This site on chorismate mutase asks a binder to cover exposed hydrophobic side chains on a β-sheet while accommodating the arginines and aspartates around them. It also presents a strand edge with backbone groups available for hydrogen bonding. All structures and effects on binding described here come from computational prediction, not from laboratory measurement.

Target sequence: MRGIRGAVVAEDNSPEAIRRATRELLQAMVELNEASVDDIVAVFFTVTSDLDRAFPASAVRELGWTHVPLLDAMAPPVADDLPRCIRALVLVNTDRSPAEIRHVYLGAARCLRPDLAGREPAGTAAGMAVAQALAGGSRG

Starting minibinder, 63 residues: GESLLELFEEVIQEFIRLFSSDEEDDEELIELMQKVVELFEELREENGDPDTIYLPDIEVYFQ

Computed backbone of the complex, before any changes:
């Protein structure tokens, strides 16, 4: 069993932006790790306090993950934390080693894990579509 | 019931603290997450398998 870590920044505090950011993050986490939904044990989200218009878990149900336990929590209120940040942990049954797990930090959230330099797309805000190219190696 | 709930709240708060630190120790985080999943299943069964469990003192929603 392994944990996949990820983070994304929502464009704004609207239900649509929160759900869109969550879907993009989870799709990238699953695709980059070649995970089957059937092997997902649970998904945990934290949100910063400036995101209070939707549960990230609602976007997971829109993906059709109907039997996956989901947890939504508030991130601790840390000064200078990244604003509008959704963090996820996906617990998955897999034979992959820790070194084979690919953690996913999209766009502005890349600042949270600068040590994961090997999968960064070119550019930052303009490169959001390129994040999916990293997930599948084909789309920008 | 209250001891299961108190234990779960303590475990989840520790998990959230470690997870929010963005630290690298995946083994400890995975062990806490496995415990959270086990306690979540027990808590859901005790409450009749609700669609959502809300823990207001720590602002956690189980869905």
């Amino acid at each position: 069993m392994r944990g996949i870590r990820g983070a994304v920044v929502a464009e704004d505090n609207s239900p649509e932006a929160i759900r869109r950011a969550t879907r993009e993050l989870l799709q990238a986490m699953v695709e980059l790790n070649e995970a089957s939904v059937d092997d997902i044990v649970a998904v945990f989200f934290t949100v910063t306090s400036d995101l209070d218009r939707a549960f990230p878990a609602s976007a997971v149900r829109e993906l059709g993950w109907t039997h996956v336990p989901l947890l939504d929590a508030m991130a601790p209120p840390v000064a200078d934390d990244l604003p509008r940040c959704i963090r996820a942990l996906v617990l998955v049954n897999t034979d992959r080693s820790p070194a084979e797990i690919r953690h996913v930090y999209l766009g502005a959230a890349r600042c949270l894990r600068p040590d994961l330099a090997g999968r960064e797309p070119a550019g930052t805000a303009a490169g959001m579509a390129v994040a999916q190219a990293l997930a599948g190696g084909s789309r920008g | 019931g209250e001891s299961l709930l108190e234990l779960f709240e303590e475990v989840i708060q520790e998990f959230i603290r470690l997870f929010s630190s963005d630290e690298e120790d995946d083994e400890e985080l995975i062990e806490l997450m496995q415990k959270v999943v086990e306690l979540f299943e027990e808590l859901r069964e005790e409450n009749g398998d609700p669609d959502t469990i809300y823990l207001p003192d720590i602002e956690v929603y189980f869905q």

The binder lays two helices across the sheet and pairs its second strand with the target's Leu70 and Asp72. Each design modifies the running best, initially this starting sequence, and every substitution is in the binder.

## Design 1: positions 52 and 59

With Thr52→Ser + Glu59→Asp, the binder is expected to bind about as tightly. Loop position 52 has no stable target contact with either side chain. In the second strand, Glu59 rests against the target's Met74, which the shorter aspartate only grazes, so that packing appears to matter little. Neither substitution is kept.

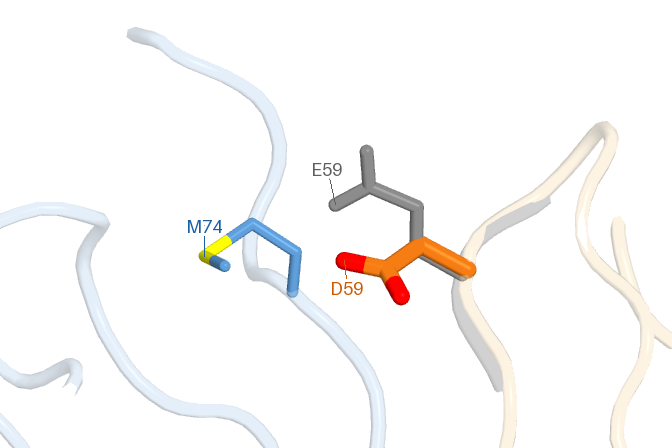
Glu59→Asp beside target Met74, with the old side chain gray, the new one orange and the target blue. Each close-up shows one of several predicted models, with close polar atoms joined by dashes; the text counts only contacts that most of the models share.

## Design 2: position 22

The binder carrying Asp22→Glu is predicted to match the running best. This loop residue keeps its salt bridge to the target's Arg87, and the longer side chain adds a hydrogen bond to target Tyr105 and contact with target Arg113. The extra reach brings no evident benefit, and Asp22 stays.

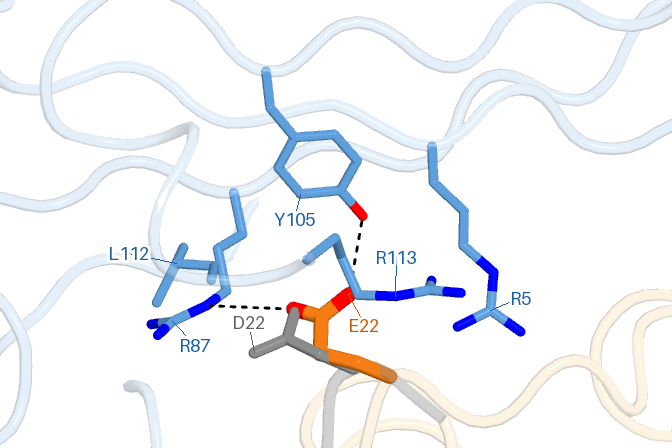
Asp22→Glu with target Arg87, Tyr105 and Arg113.

## Design 3: position 33

For the binder carrying Met33→Arg, the modelled association is strongly disfavored relative to the running best. Met33, in the second helix, lies against the target's Ala42, Phe44, Leu89 and Leu91. The arginine variant cannot be placed reliably, plausibly because burying a charge on this nonpolar patch is costly. The substitution is dropped.

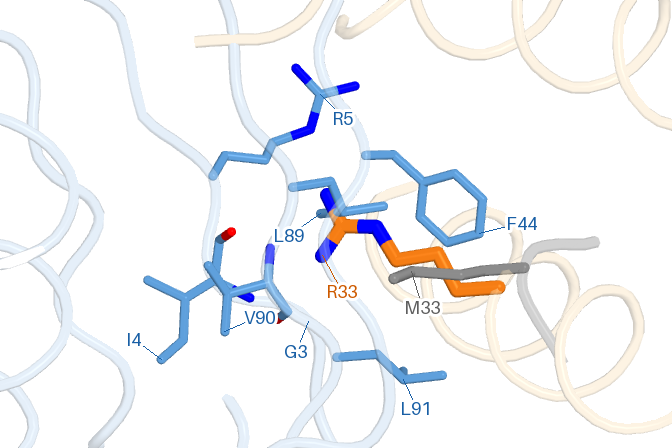
Met33→Arg laid onto the earlier design's pose, near target Phe44, Leu89 and Leu91.

## Design 4: positions 12 and 63

If Ile12→Leu + Gln63→Ala goes ahead, predicted binding stays about level. In the first helix, residue 12 shifts its contact from the target's Leu71 to Phe44. At the end of the second strand, residue 63 loses its hydrogen bonds to target Leu70 and Asp72 and merely brushes Val68. The contacts do not explain why this loss is tolerated. Neither substitution is kept.

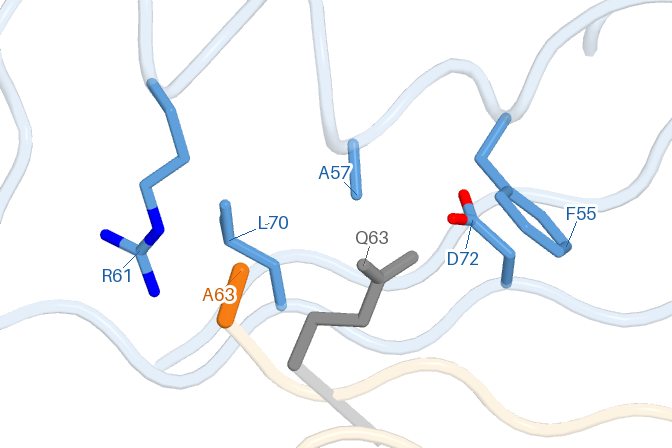
Gln63→Ala with target Ala57, Leu70 and Asp72.

## Design 5: positions 19 and 22

With Phe19→Lys + Asp22→Trp, the binder is expected to bind less tightly. Phe19, in the first helix, nestles among the target's Arg5, Thr46, Arg87, Ala88 and Leu89, while binder Asp22 pairs with that same Arg87. The variant has no dependable binding geometry. A lysine between arginines is a likely liability, though replacing the aspartate may contribute. Both are discarded.

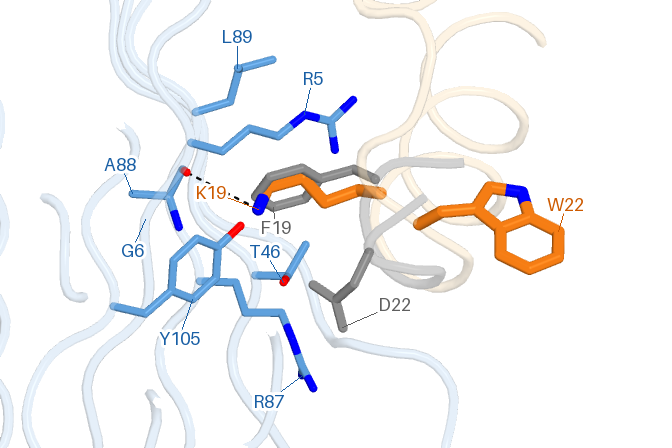
Phe19→Lys + Asp22→Trp with target Arg5, Thr46, Arg87 and Leu89.

## Design 6: positions 16 and 34

The binder carrying Ile16→Gly + Gln34→Lys is predicted to underperform the running best. Ile16 normally meets the target's Ala73 and Pro76, and Gln34 its Met1, but the variant's placement is uncertain. Glycine removes a hydrophobic side chain and may loosen the first helix, although its effect cannot be separated from the lysine's in the second. Neither is retained.

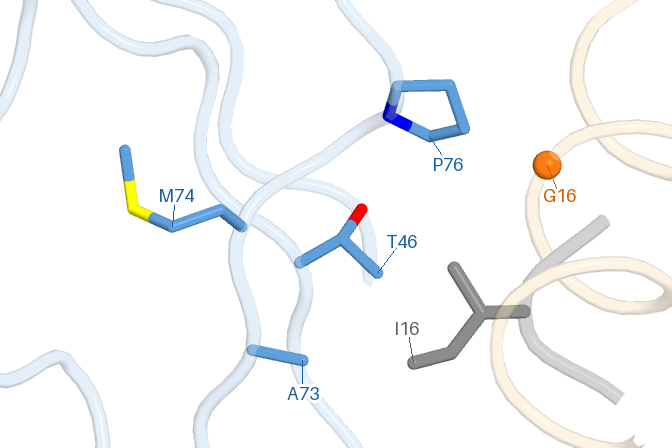
Ile16→Gly laid onto the earlier design's pose, near target Ala73 and Pro76.

## Design 7: positions 18 and 30

For the binder carrying Leu18→Arg + Ile30→Leu, the computed association is on par with the running best. First-helix residue 18 only skims the target's Arg5 in either form, which may explain why a charge is tolerated. In the second helix, Leu30 keeps the contact with target Arg2 but not Gly3. The starting sequence remains the running best.

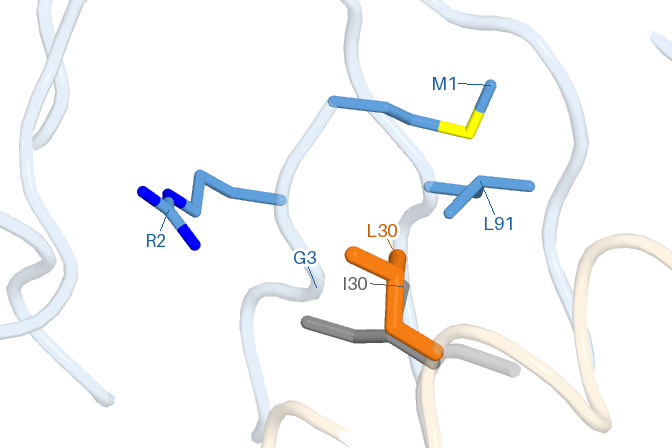
Ile30→Leu with target Met1, Arg2, Gly3 and Leu91.

## Design 8: position 33

If Met33→Ala goes ahead, the running best is predicted to be outperformed. Alanine still touches the target's Phe44 and Leu91 while giving up Ala42 and Leu89. A small nonpolar side chain may let the helix settle more comfortably on the sheet, a reading consistent with the poor result for bulky, charged arginine. Ala33 is carried forward.

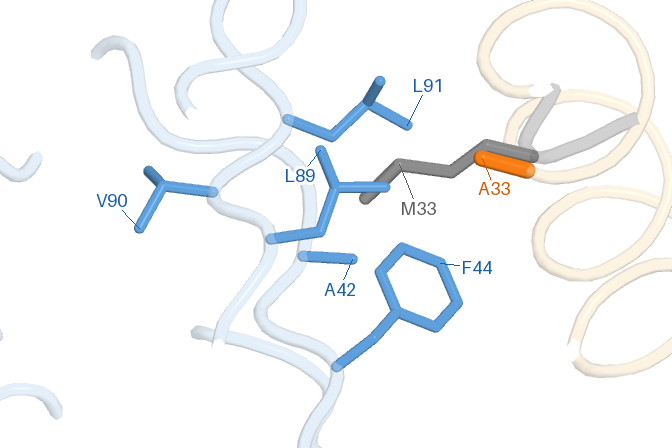
Met33→Ala with target Ala42, Phe44, Leu89 and Leu91.

## Design 9: positions 36 and 62

With Val36→Ile + Phe62→Leu, the binder is expected to bind more tightly. The target partners are unchanged: Phe44 for helix residue 36 and Leu71 for strand residue 62. Elsewhere, binder Ile12 gains contact with target Leu71, and binder Phe19 loses contact with target Phe44. Redistributing hydrophobic bulk may improve the fit, but neither substitution can be credited alone. Both are kept.

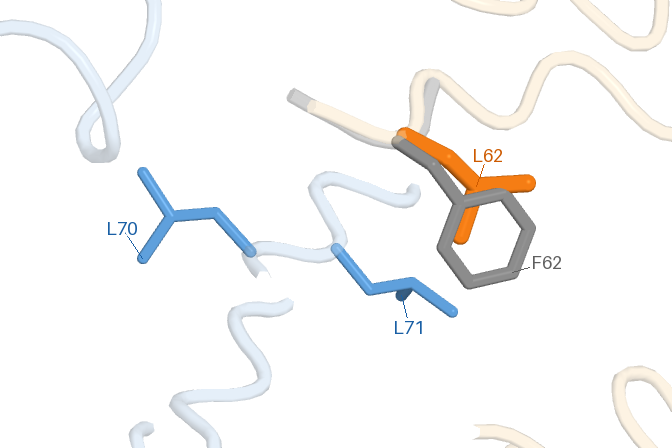
Phe62→Leu with target Leu70 and Leu71.

## Design 10: positions 20 and 63

The binder carrying Ser20→His + Gln63→Arg is predicted to outperform the running best. At the end of the first helix, Ser20 touches only the target's Pro76, whereas histidine also reaches Ala75 and Arg87 and hydrogen-bonds to Thr46. Binder Arg63 preserves the backbone hydrogen bond to target Leu70 while adding contact with Phe55 and a salt bridge to Asp72. Either set of gains could offset the lost salt bridge between binder Asp22 and target Arg87. Both substitutions join the running best.

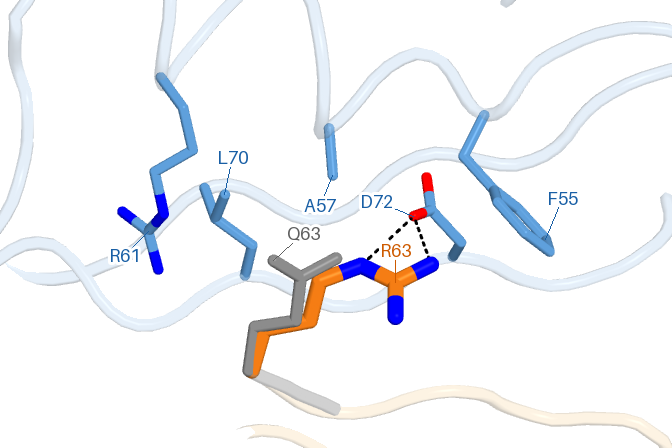
Gln63→Arg with target Phe55, Leu70 and Asp72.

## Design 11: position 52

For the binder carrying Thr52→Ser, the modelled association is comparable to that of the running best. The loop residue again makes no lasting target contact, and a new contact between binder Arg63 and target Ala57 brings no apparent advantage. Thr52 stays.

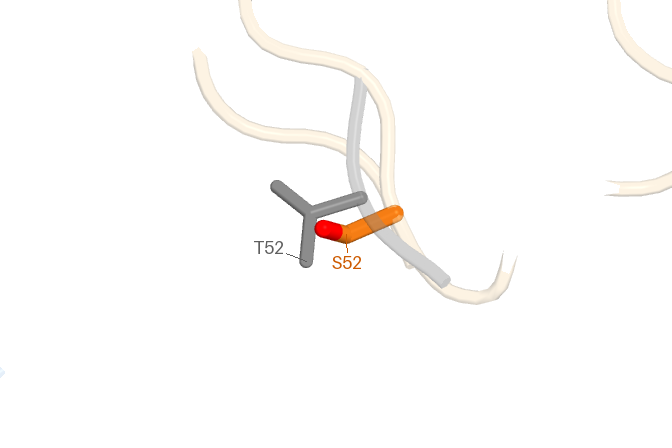
Thr52→Ser, with no target residue close enough to draw.

## Design 12: positions 20 and 59

If His20→Ser + Glu59→Val goes ahead, the running best is expected to remain by far the better binder. Serine retains only the contact with target Pro76. Val59 takes up the contact with target Phe55 and the backbone hydrogen bond to Asp72, both of which binder Tyr61 loses, suggesting a shifted strand pairing. Binder Phe19 also loses its backbone hydrogen bond to target Arg5. Either substitution could be responsible, and both are dropped.

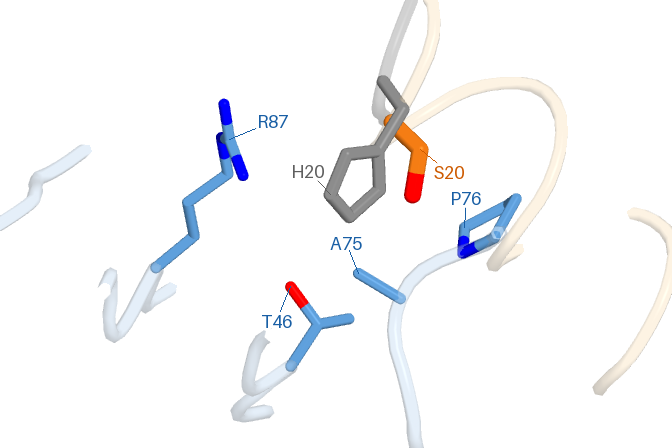
His20→Ser with target Thr46, Ala75, Pro76 and Arg87.

## Design 13: position 55

With Leu55→Asn, the binder is expected to bind much less tightly. This first-strand position has no persistent target contact before or after, though binder Arg63 now approaches the like-charged target Arg61. Leucine may support the fold that positions the second strand, which would make the effect indirect. Leu55 stays.

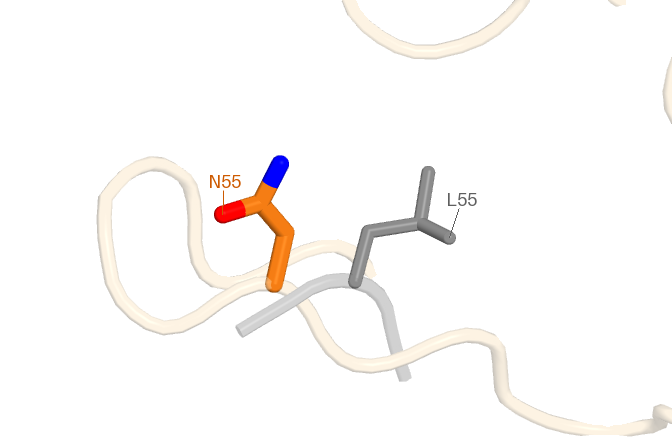
Leu55→Asn, with no target residue near enough to show.

## Design 14: positions 13 and 51

The binder carrying Gln13→Arg + Asp51→Val is predicted to fall far short of the running best. Neither helix position 13 nor loop position 51 steadily engages the target in either form, so the contacts leave this result unexplained. Both are discarded.

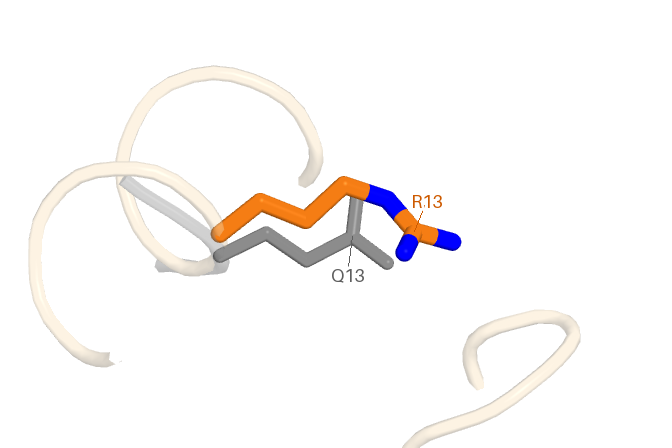
Gln13→Arg, with no target residue within drawing range.

## Design 15: positions 40 and 61

For the binder carrying Phe40→Gly + Tyr61→Trp, the computed association is on par with the running best. Glycine gives up the second helix's contact with target Pro69. Tryptophan preserves the contact with target Phe55 and the backbone bond to Asp72, and now also leans on that aspartate, while binder Glu59 regains target Met74. Phe40 may be dispensable, or these gains may mask its loss. Neither substitution is kept.

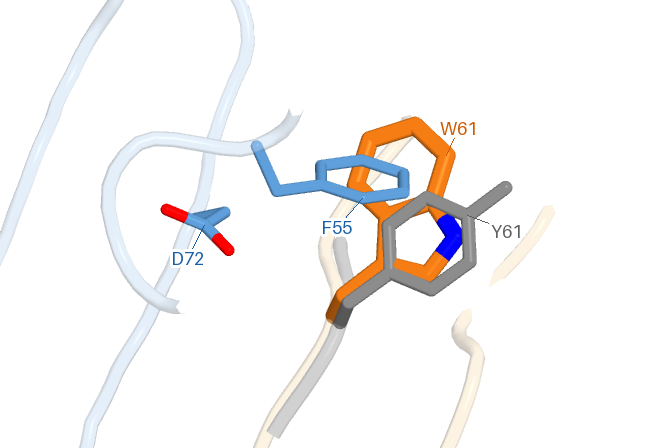
Tyr61→Trp with target Phe55 and Asp72.

## Design 16: positions 16 and 33

If Ile16→Gln + Ala33→Ser goes ahead, the running best is predicted to be much the stronger binder. Glutamine trades hydrophobic contact with the target's Ala73 and Pro76 for a hydrogen bond to its Met74 backbone. Serine still meets target Phe44 and Leu91, but brings a hydroxyl to them. Either polar group could be costly to strip of water, and both are rejected.

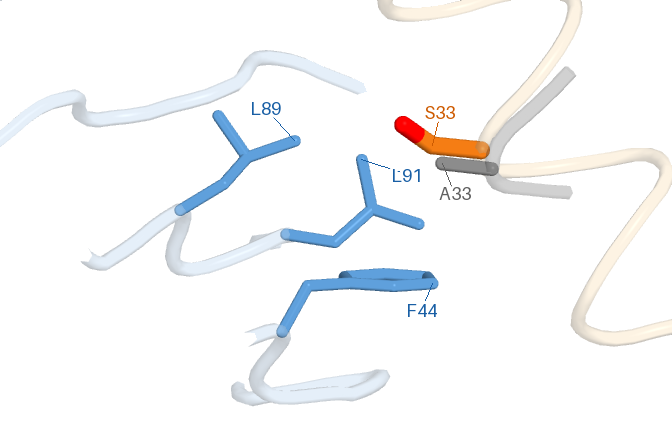
Ala33→Ser with target Phe44, Leu89 and Leu91.

## What the target wants

The best overall is design 10, which carries Ser20→His + Met33→Ala + Val36→Ile + Phe62→Leu + Gln63→Arg. It is predicted to bind far better than the starting sequence, with a confidently modelled interface.

Final sequence: GESLLELFEEVIQEFIRLFHSDEEDDEELIELAQKIVELFEELREENGDPDTIYLPDIEVYLR

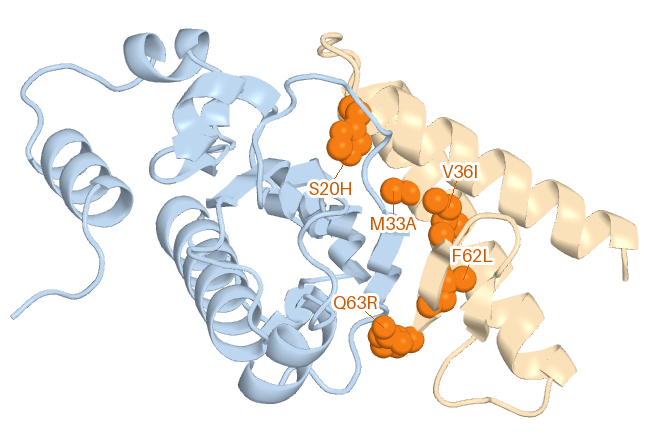
The final complex, with the target pale blue, the binder pale orange and side chains that differ from the start as orange spheres.

The predictions favor a closely fitted nonpolar face over the target's Phe44, Leu89 and Leu91, supplied by binder Phe15, Phe19, Leu29, Ile30, Ala33 and Ile36, with Ile16 covering target Ala73 and Pro76. Small, nonpolar Ala33 is the only improvement isolated by a single substitution. The others come in pairs: aliphatic Ile36 with Leu62, and hydrogen-bonding His20 with positively charged Arg63. The favored second strand pairs its backbone with target Leu70 and Asp72, sets Val60 and Leu62 on target Leu71, and offers an aromatic residue at 61 to target Phe55.

The predictions disfavor arginine at binder position 33 and asparagine at 55, even though the latter lies outside the interface. Paired substitutions also caution, less conclusively, against glycine or glutamine at 16, lysine at 19, serine at 33, valine at 59 and giving up His20, and Gln13→Arg + Asp51→Val is disfavored as a combination. Added contacts alone do not ensure better predicted binding.